Nanobody variants against an arthropod PC4 domain protein

The target was a transcriptional coactivator p15 (PC4) C-terminal domain-containing protein from Pancrustacea.

Target sequence: MPCQGLERNPPAEKKAKMADRTNDKEPTWVLQGKKLLKVREFKGKVYVDIREFYEKNGELLPGKKGISLTPEQWRKLLSVGEEVNETVSSMC

Starting nanobody, numbered sequentially along the chain: QVQLQESGGGLVQPGGSLRLSCAASGFTFGVETESWVRQAPGEGREWVSDIDVRKGFKFYADSVKGRFTIARDNVKNTLYLLMDSLKSDDTAVYYCARMALETAGGRTSVKLHWGQGTQVTVSS

The two are predicted to dock like this:
Amino acid sequence: MPCQGLERNPPAEKKAKMADRTNDKEPTWVLQGKKLLKVREFKGKVYVDIREFYEKNGELLPGKKGISLTPEQWRKLLSVGEEVNETVSSMC
Amino acid sequence: QVQLQESGGGLVQPGGSLRLSCAASGFTFGVETESWVRQAPGEGREWVSDIDVRKGFKFYADSVKGRFTIARDNVKNTLYLLMDSLKSDDTAVYYCARMALETAGGRTSVKLHWGQGTQVTVSS
């Protein structure tokens, strides 16, 4: 299984329209399959939620497997991203 | 309102090749990921391959890696699955699927749209 599975063929010069997230209470990004990243508020606090979702009636609903990160934890994750990516590449 | 229609399935011998296509009738905004998903008789659905519409990141299940290739023709708005070195275990109904962000009334939801499916049978 190749660890460098990213193919960098961007869409032709007609870029797909991005969803308008300015009024969205839970902006959402798809990671792979039914694994989603959402930014959401719970009890007045903001979280970055990474979670497996399940399908019900054509709509995806949050499943039990996942993790919610505080903004500080999210920023820490980003700060180590390059080192983690280098480690992942070295283990291939 | 949006309908996805697969084509290109059929009967093929082991070691053979097929190319599946998925065409959309109608228009869908906010598509983030397109996928091929297969279901063999009596089994659950298996995500075979994904492609990220914006960045082109591709995923392949271990069971098909090295044999299948996902591709997208942006001009034709058509998703493909090139299947090589087919085995009997690849026998299944193959569906294309789209994961889209849909906004209604200022609220965004994540919707999963399924095609009708195309049968692939690998038999000697």
């Amino acid at each position: 299984m190749p660890c460098q599975g990213l193919e960098r063929n961007p869409p032709a010069e007609k870029k797909a329209k991005m969803a308008d997230r300015t009024n969205d209470k839970e902006p959402t990004w798809v990671l792979q399959g039914k694994k989603l990243l959402k930014v959401r508020e719970f009890k007045g606090k903001v979280y970055v939620d990474i979670r497996e979702f399940y399908e019900k009636n054509g709509e995806l609903l949050p499943g039990k497997k996942g993790i919610s990160l505080t903004p500080e934890q999210w920023r820490k994750l980003l700060s180590v991203g390059e080192e983690v990516n280098e480690t992942v590449s070295s283990m291939c | 309102q949006v309908q996805l229609q697969e084509s290109g399935g059929g009967l093929v011998q082991p070691g053979g090749s097929l190319r599946l296509s998925c065409a959309a009738s109608g228009f869908t905004f906010g598509v983030e990921t397109e996928s091929w998903v297969r279901q063999a008789p009596g089994e659950g659905r298996e995500w075979v391959s994904d492609i990220d519409v914006r960045k082109g990141f591709k995923f392949y299940a271990d069971s098909v890696k090295g044999r299948f290739t996902i591709a997208r023709d942006n001009v034709k708005n058509t998703l493909y699955l090139l299947m090589d070195s087919l085995k009997s275990d690849d026998t299944a109904v193959y569906y294309c699927a789209r994961m889209a962000l849909e906004t209604a009334g200022g609220r965004t939801s994540v919707k999963l749209h399924w095609g009708q499916g195309t049968q692939v049978t690998v038999s000697s």

All structures and effects on binding were computed, and none was tested by experiment.

The first variant combined F59V+L112F, in the binder's CDR2 and CDR3 loops. The starting design, which served as the reference, could not be placed reliably on the target, so the old contacts were unknown. The pair was predicted to bind worse and was dropped. It could not be placed either, leaving the result unexplained.

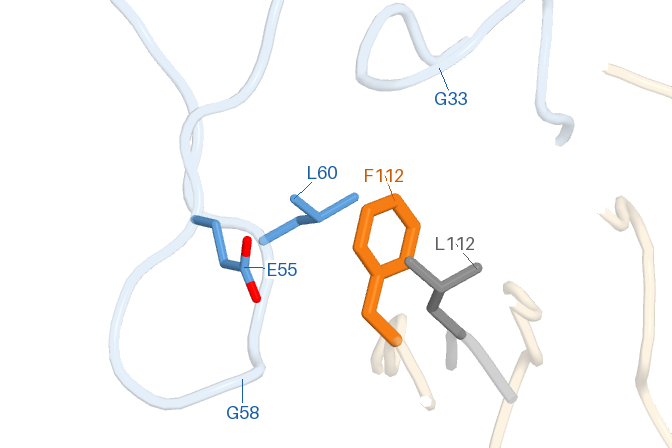
Binder L112F near target G33, E55, G58 and L60, with the old side chain gray, the new one orange and target residues blue. Throughout, dashed lines are the polar contacts of just the one model drawn; the text follows the consensus of the predictions, so the two can differ.

M99I changed a CDR3 methionine whose contacts were likewise unknown. It came out far ahead in the prediction and became the reference. The binder now had a well-defined position, with I99 against target V30 and L60. A branched, less flexible side chain probably suited this hydrophobic patch.

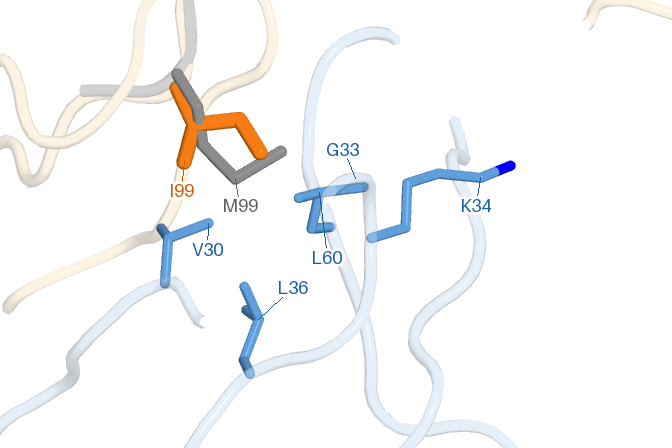
Binder M99I beside target V30, L36 and L60.

In CDR3, T108K+V110L replaced a threonine hydrogen-bonded to target D24 and a valine touching target T28, L36 and L60. Predicted binding was essentially unchanged, and the reference stayed. The binder shifted: K108 touched target D24 without a hydrogen bond, while L110 lost target L36 but kept a backbone hydrogen bond to L60. Such bonds need no particular side chain, which may explain some tolerance.

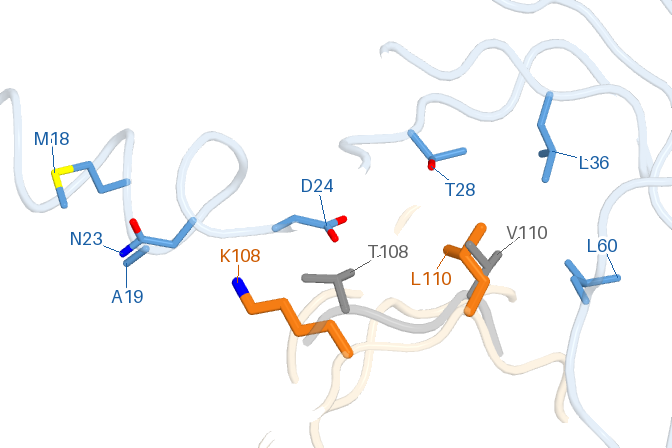
Binder T108K+V110L with target D24, T28, L36 and L60.

K55T altered a CDR2 lysine that only grazed target R8, N9 and P10. The replacement was predicted to stabilize the complex and was carried forward. The threonine rested against target A16, and removing a positive charge near target R8 may also have helped.

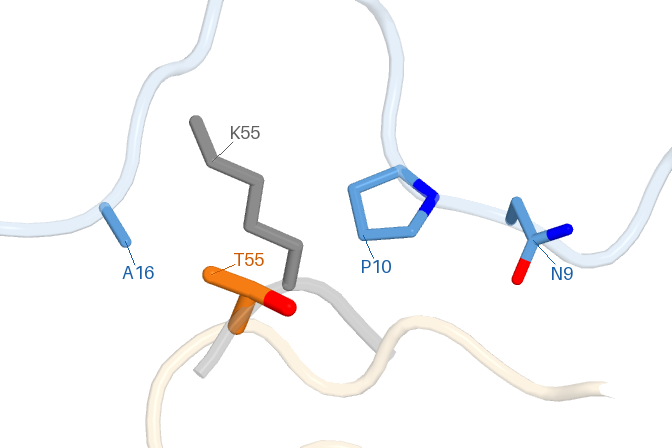
Binder K55T near target N9, P10 and A16.

D50K reversed the charge of a CDR2 aspartate that hydrogen-bonded to target Q32 and the backbone of G33. This was a far poorer predicted binder and was discarded. No reliable binding position remained, plausibly because lysine's side chain cannot accept hydrogen bonds as a carboxylate does.

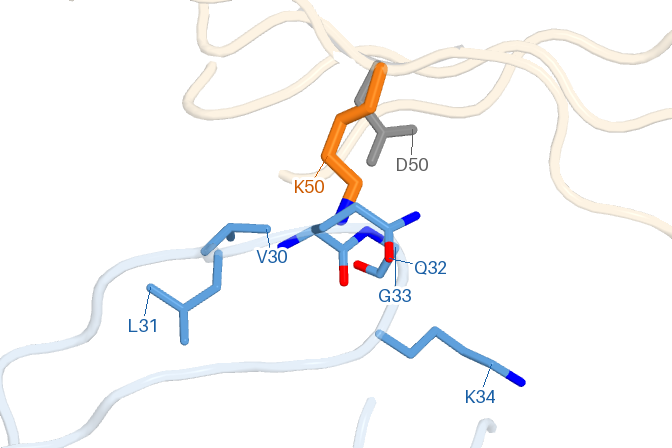
Binder D50K laid onto the reference pose, near target V30, Q32 and G33.

G106Q+V110N changed two CDR3 residues: the glycine shared a backbone hydrogen bond with target K25, and the valine lay against target L36 and L60. The variant came out behind in the prediction and was not kept. Binder Q106 still bonded to target K25, and N110 gained hydrogen bonds to target T28 and K38. However, contact with target L36 disappeared, as did binder T108's bond to target D24. The new polar contacts perhaps failed to repay those losses.

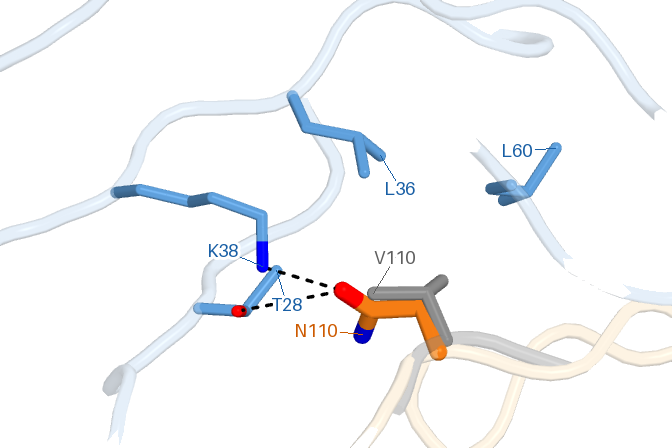
Binder V110N among target T28, L36, K38 and L60.

T33R+I99L involved CDR1 and CDR3 residues that both touched target V30, with the isoleucine also reaching L60. The pair was predicted to destabilize the complex severely, so the reference stood. The variant had no dependable placement. A long, charged arginine may have fitted the hydrophobic patch badly, although the leucine's effect could not be separated.

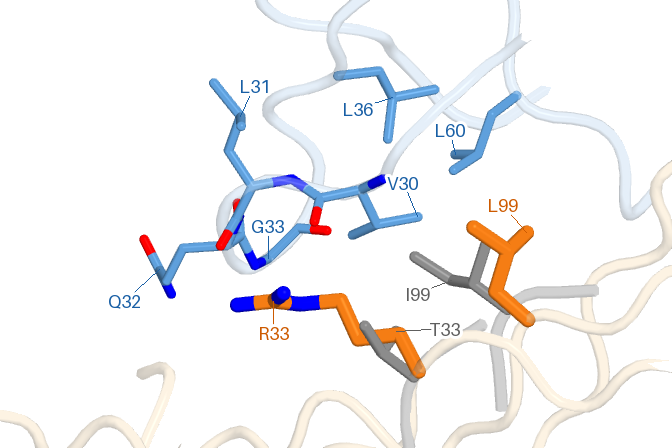
Binder T33R+I99L laid onto the reference pose, near target V30, L36 and L60.

D50T put threonine in place of the aspartate bonded to target Q32 and G33. It was predicted to be very harmful and was set aside. The model no longer settled on a complex, suggesting that a hydroxyl could not stand in for the carboxylate.

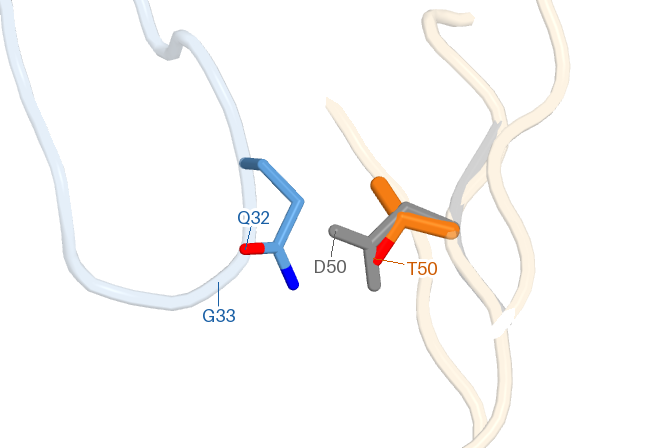
Binder D50T laid onto the reference pose, beside target Q32 and G33.

T33S removed a methyl group from the CDR1 threonine touching target V30. The change was predicted to be harmless but offered no gain, so threonine stayed. Serine made the same contact, implying that the methyl contributed little.

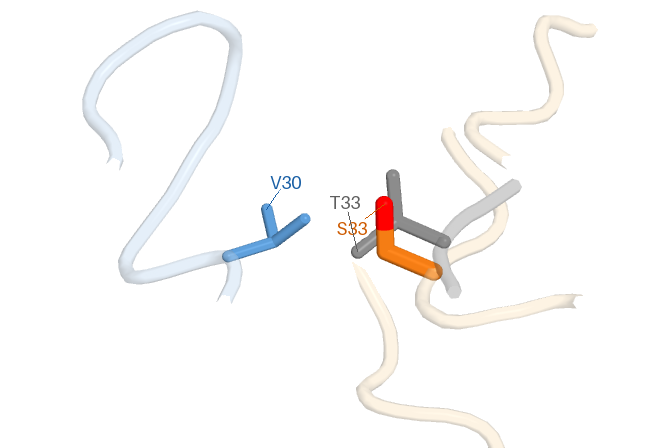
Binder T33S next to target V30.

F59S+L101K replaced a CDR2 phenylalanine resting on target Q32 and a CDR3 leucine resting on target T28. The variant was predicted to bind far worse and was dropped. The serine still touched target Q32, and the lysine formed a salt bridge with target D24. Yet the binder moved, losing hydrogen bonds from its D50 to target Q32 and its T108 to target D24, along with its V110 contact to target L36. That disruption probably outweighed the salt bridge.

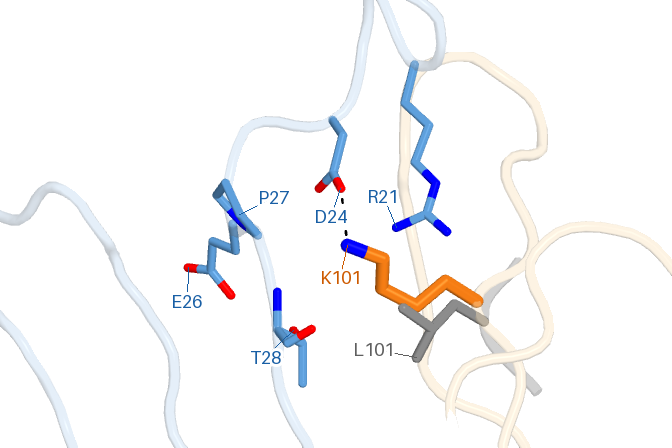
Binder L101K near target R21, D24, E26 and T28.

With D50G, the side chain bonded to target Q32 and G33 was removed altogether. The variant fell far behind in the prediction and was rejected. It too lacked a reliable placement. Since glycine adds no bulk, losing the aspartate's bonds seemed a likelier shared cause than crowding.

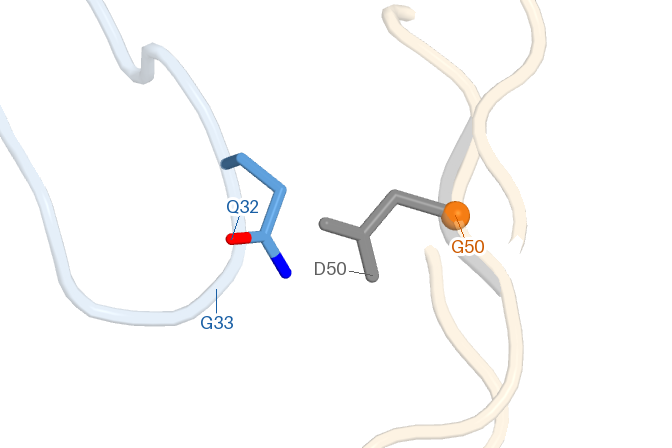
Binder D50G laid onto the reference pose, beside target Q32 and G33.

E32L+T108Q replaced a CDR1 glutamate, which formed a salt bridge with target R21 and touched V30, and the CDR3 threonine bonded to target D24. Together they were predicted to be helpful, and the variant became the reference. The leucine lay against target T28 and V30, while the glutamine kept the bond to target D24 and added one to the backbone of K25. Hydrophobic packing, longer polar reach or both may have more than offset the lost salt bridge.

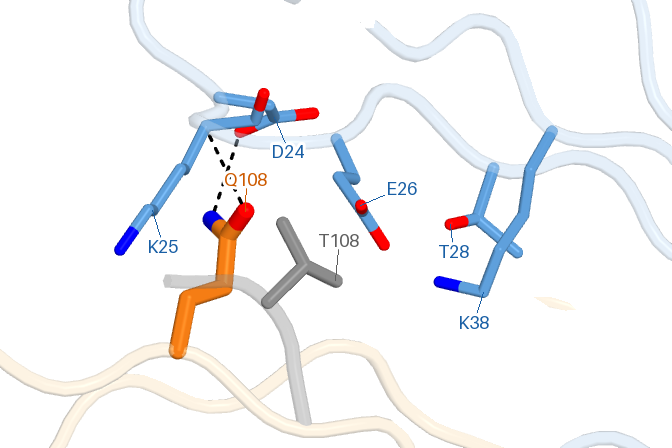
Binder T108Q with target D24, K25 and E26.

G56M+Q108W changed a CDR2 glycine that skimmed target N9 and P10, and the glutamine bonded to target D24 and K25. The prediction put it level with the reference, which was retained. The methionine hardly engaged the target. The tryptophan traded hydrogen bonds for packing against target T22, K25 and E26, while binder F29, L101 and K111 gained contacts. These gains and losses apparently balanced.

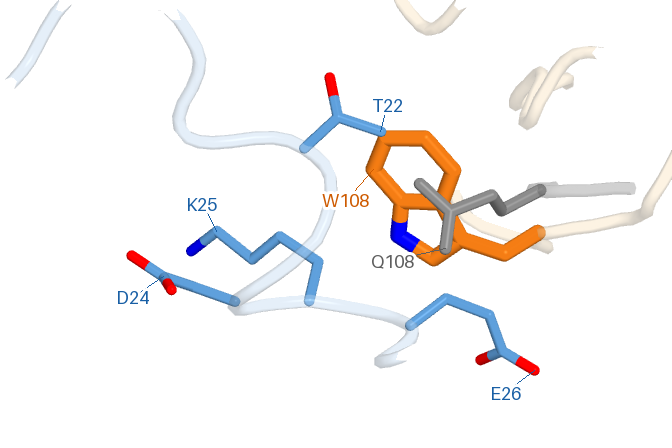
Binder Q108W beside target T22, D24, K25 and E26.

D50S+V110S put serines in place of the aspartate bonded to target Q32 and G33 and the valine against target L60. A much poorer predicted binder resulted, and it was not pursued. Its position on the target was uncertain. The earlier replacements of binder D50 suggested that losing the aspartate could suffice, leaving the role of V110S unresolved.

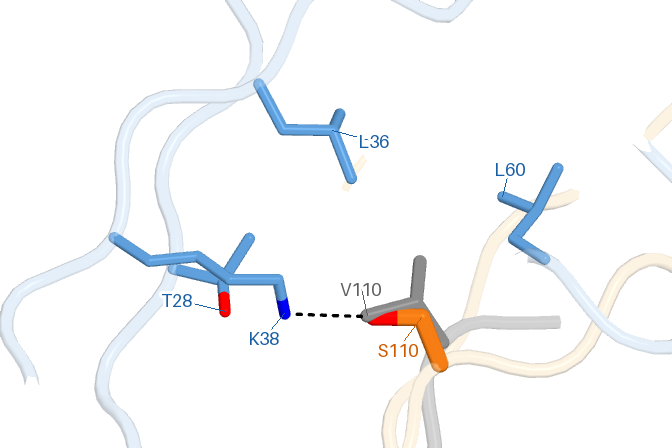
Binder V110S near target T28, L36, K38 and L60.

Within CDR2, D50P+F57T replaced the same aspartate and a phenylalanine touching target N9. The pair was predicted to be harmful, and the reference held. The complex remained well defined, with the threonine still on target N9, but the proline made no lasting contact. A new hydrogen bond from binder R54 to the backbone of target T28 may have softened the loss.

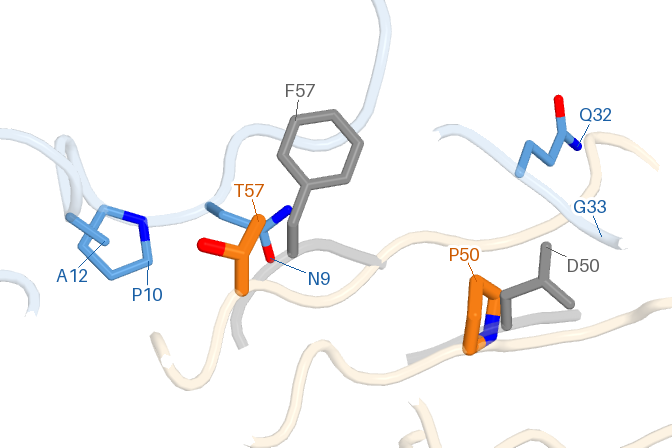
Binder D50P+F57T with target N9, P10, Q32 and G33.

V110I enlarged the CDR3 valine that touched target L60 and bonded to its backbone. It made no appreciable difference in the prediction, so valine stayed. Isoleucine kept those contacts and also reached target L36 and F53, suggesting room for extra bulk but little reward for it.

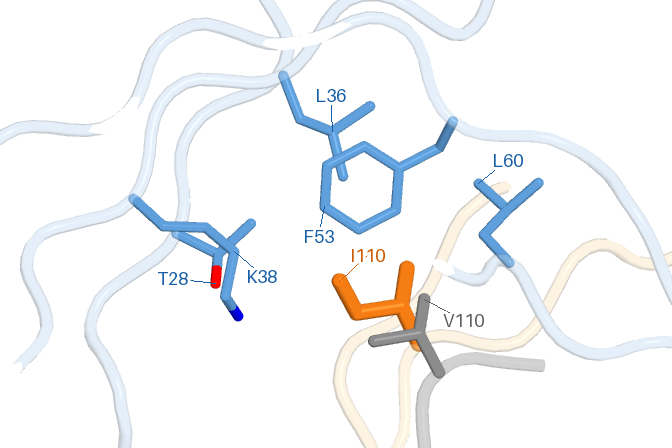
Binder V110I among target L36, F53 and L60.

The best design overall carried E32L+K55T+M99I+T108Q and was predicted to bind far better than the starting nanobody.

Final sequence: QVQLQESGGGLVQPGGSLRLSCAASGFTFGVLTESWVRQAPGEGREWVSDIDVRTGFKFYADSVKGRFTIARDNVKNTLYLLMDSLKSDDTAVYYCARIALETAGGRQSVKLHWGQGTQVTVSS

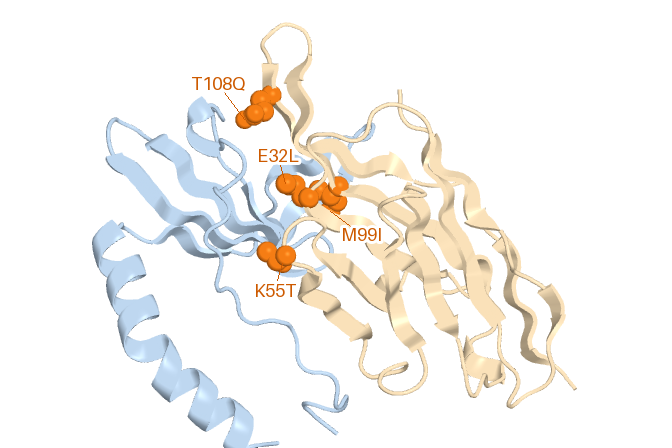
The whole final complex, with the target pale blue, the binder pale orange and side chains that differ from the start as orange spheres.

The predictions favored a binder that covered target V30 and L60 with hydrophobic side chains. Isoleucine at binder position 99 gave the largest gain, and L32, V110 and L112 lay on the same patch. Binder position 33 accepted a small threonine or serine, and position 110 accepted valine, isoleucine or, in a paired replacement, leucine. Both variants with a polar residue there fell behind, though each carried another change.

Among the binder's polar contacts, the predictions most clearly favored aspartate at 50, bonded to target Q32 and G33: every variant without it did worse. They also preferred threonine over lysine at 55, and glutamine at 108 when paired with leucine at 32, although 108 appeared tolerant. They argued against arginine at 33 combined with leucine at 99, and against making binder F59 and L101 polar together. New hydrogen bonds or salt bridges did not ensure better predicted binding when established contacts were lost in exchange.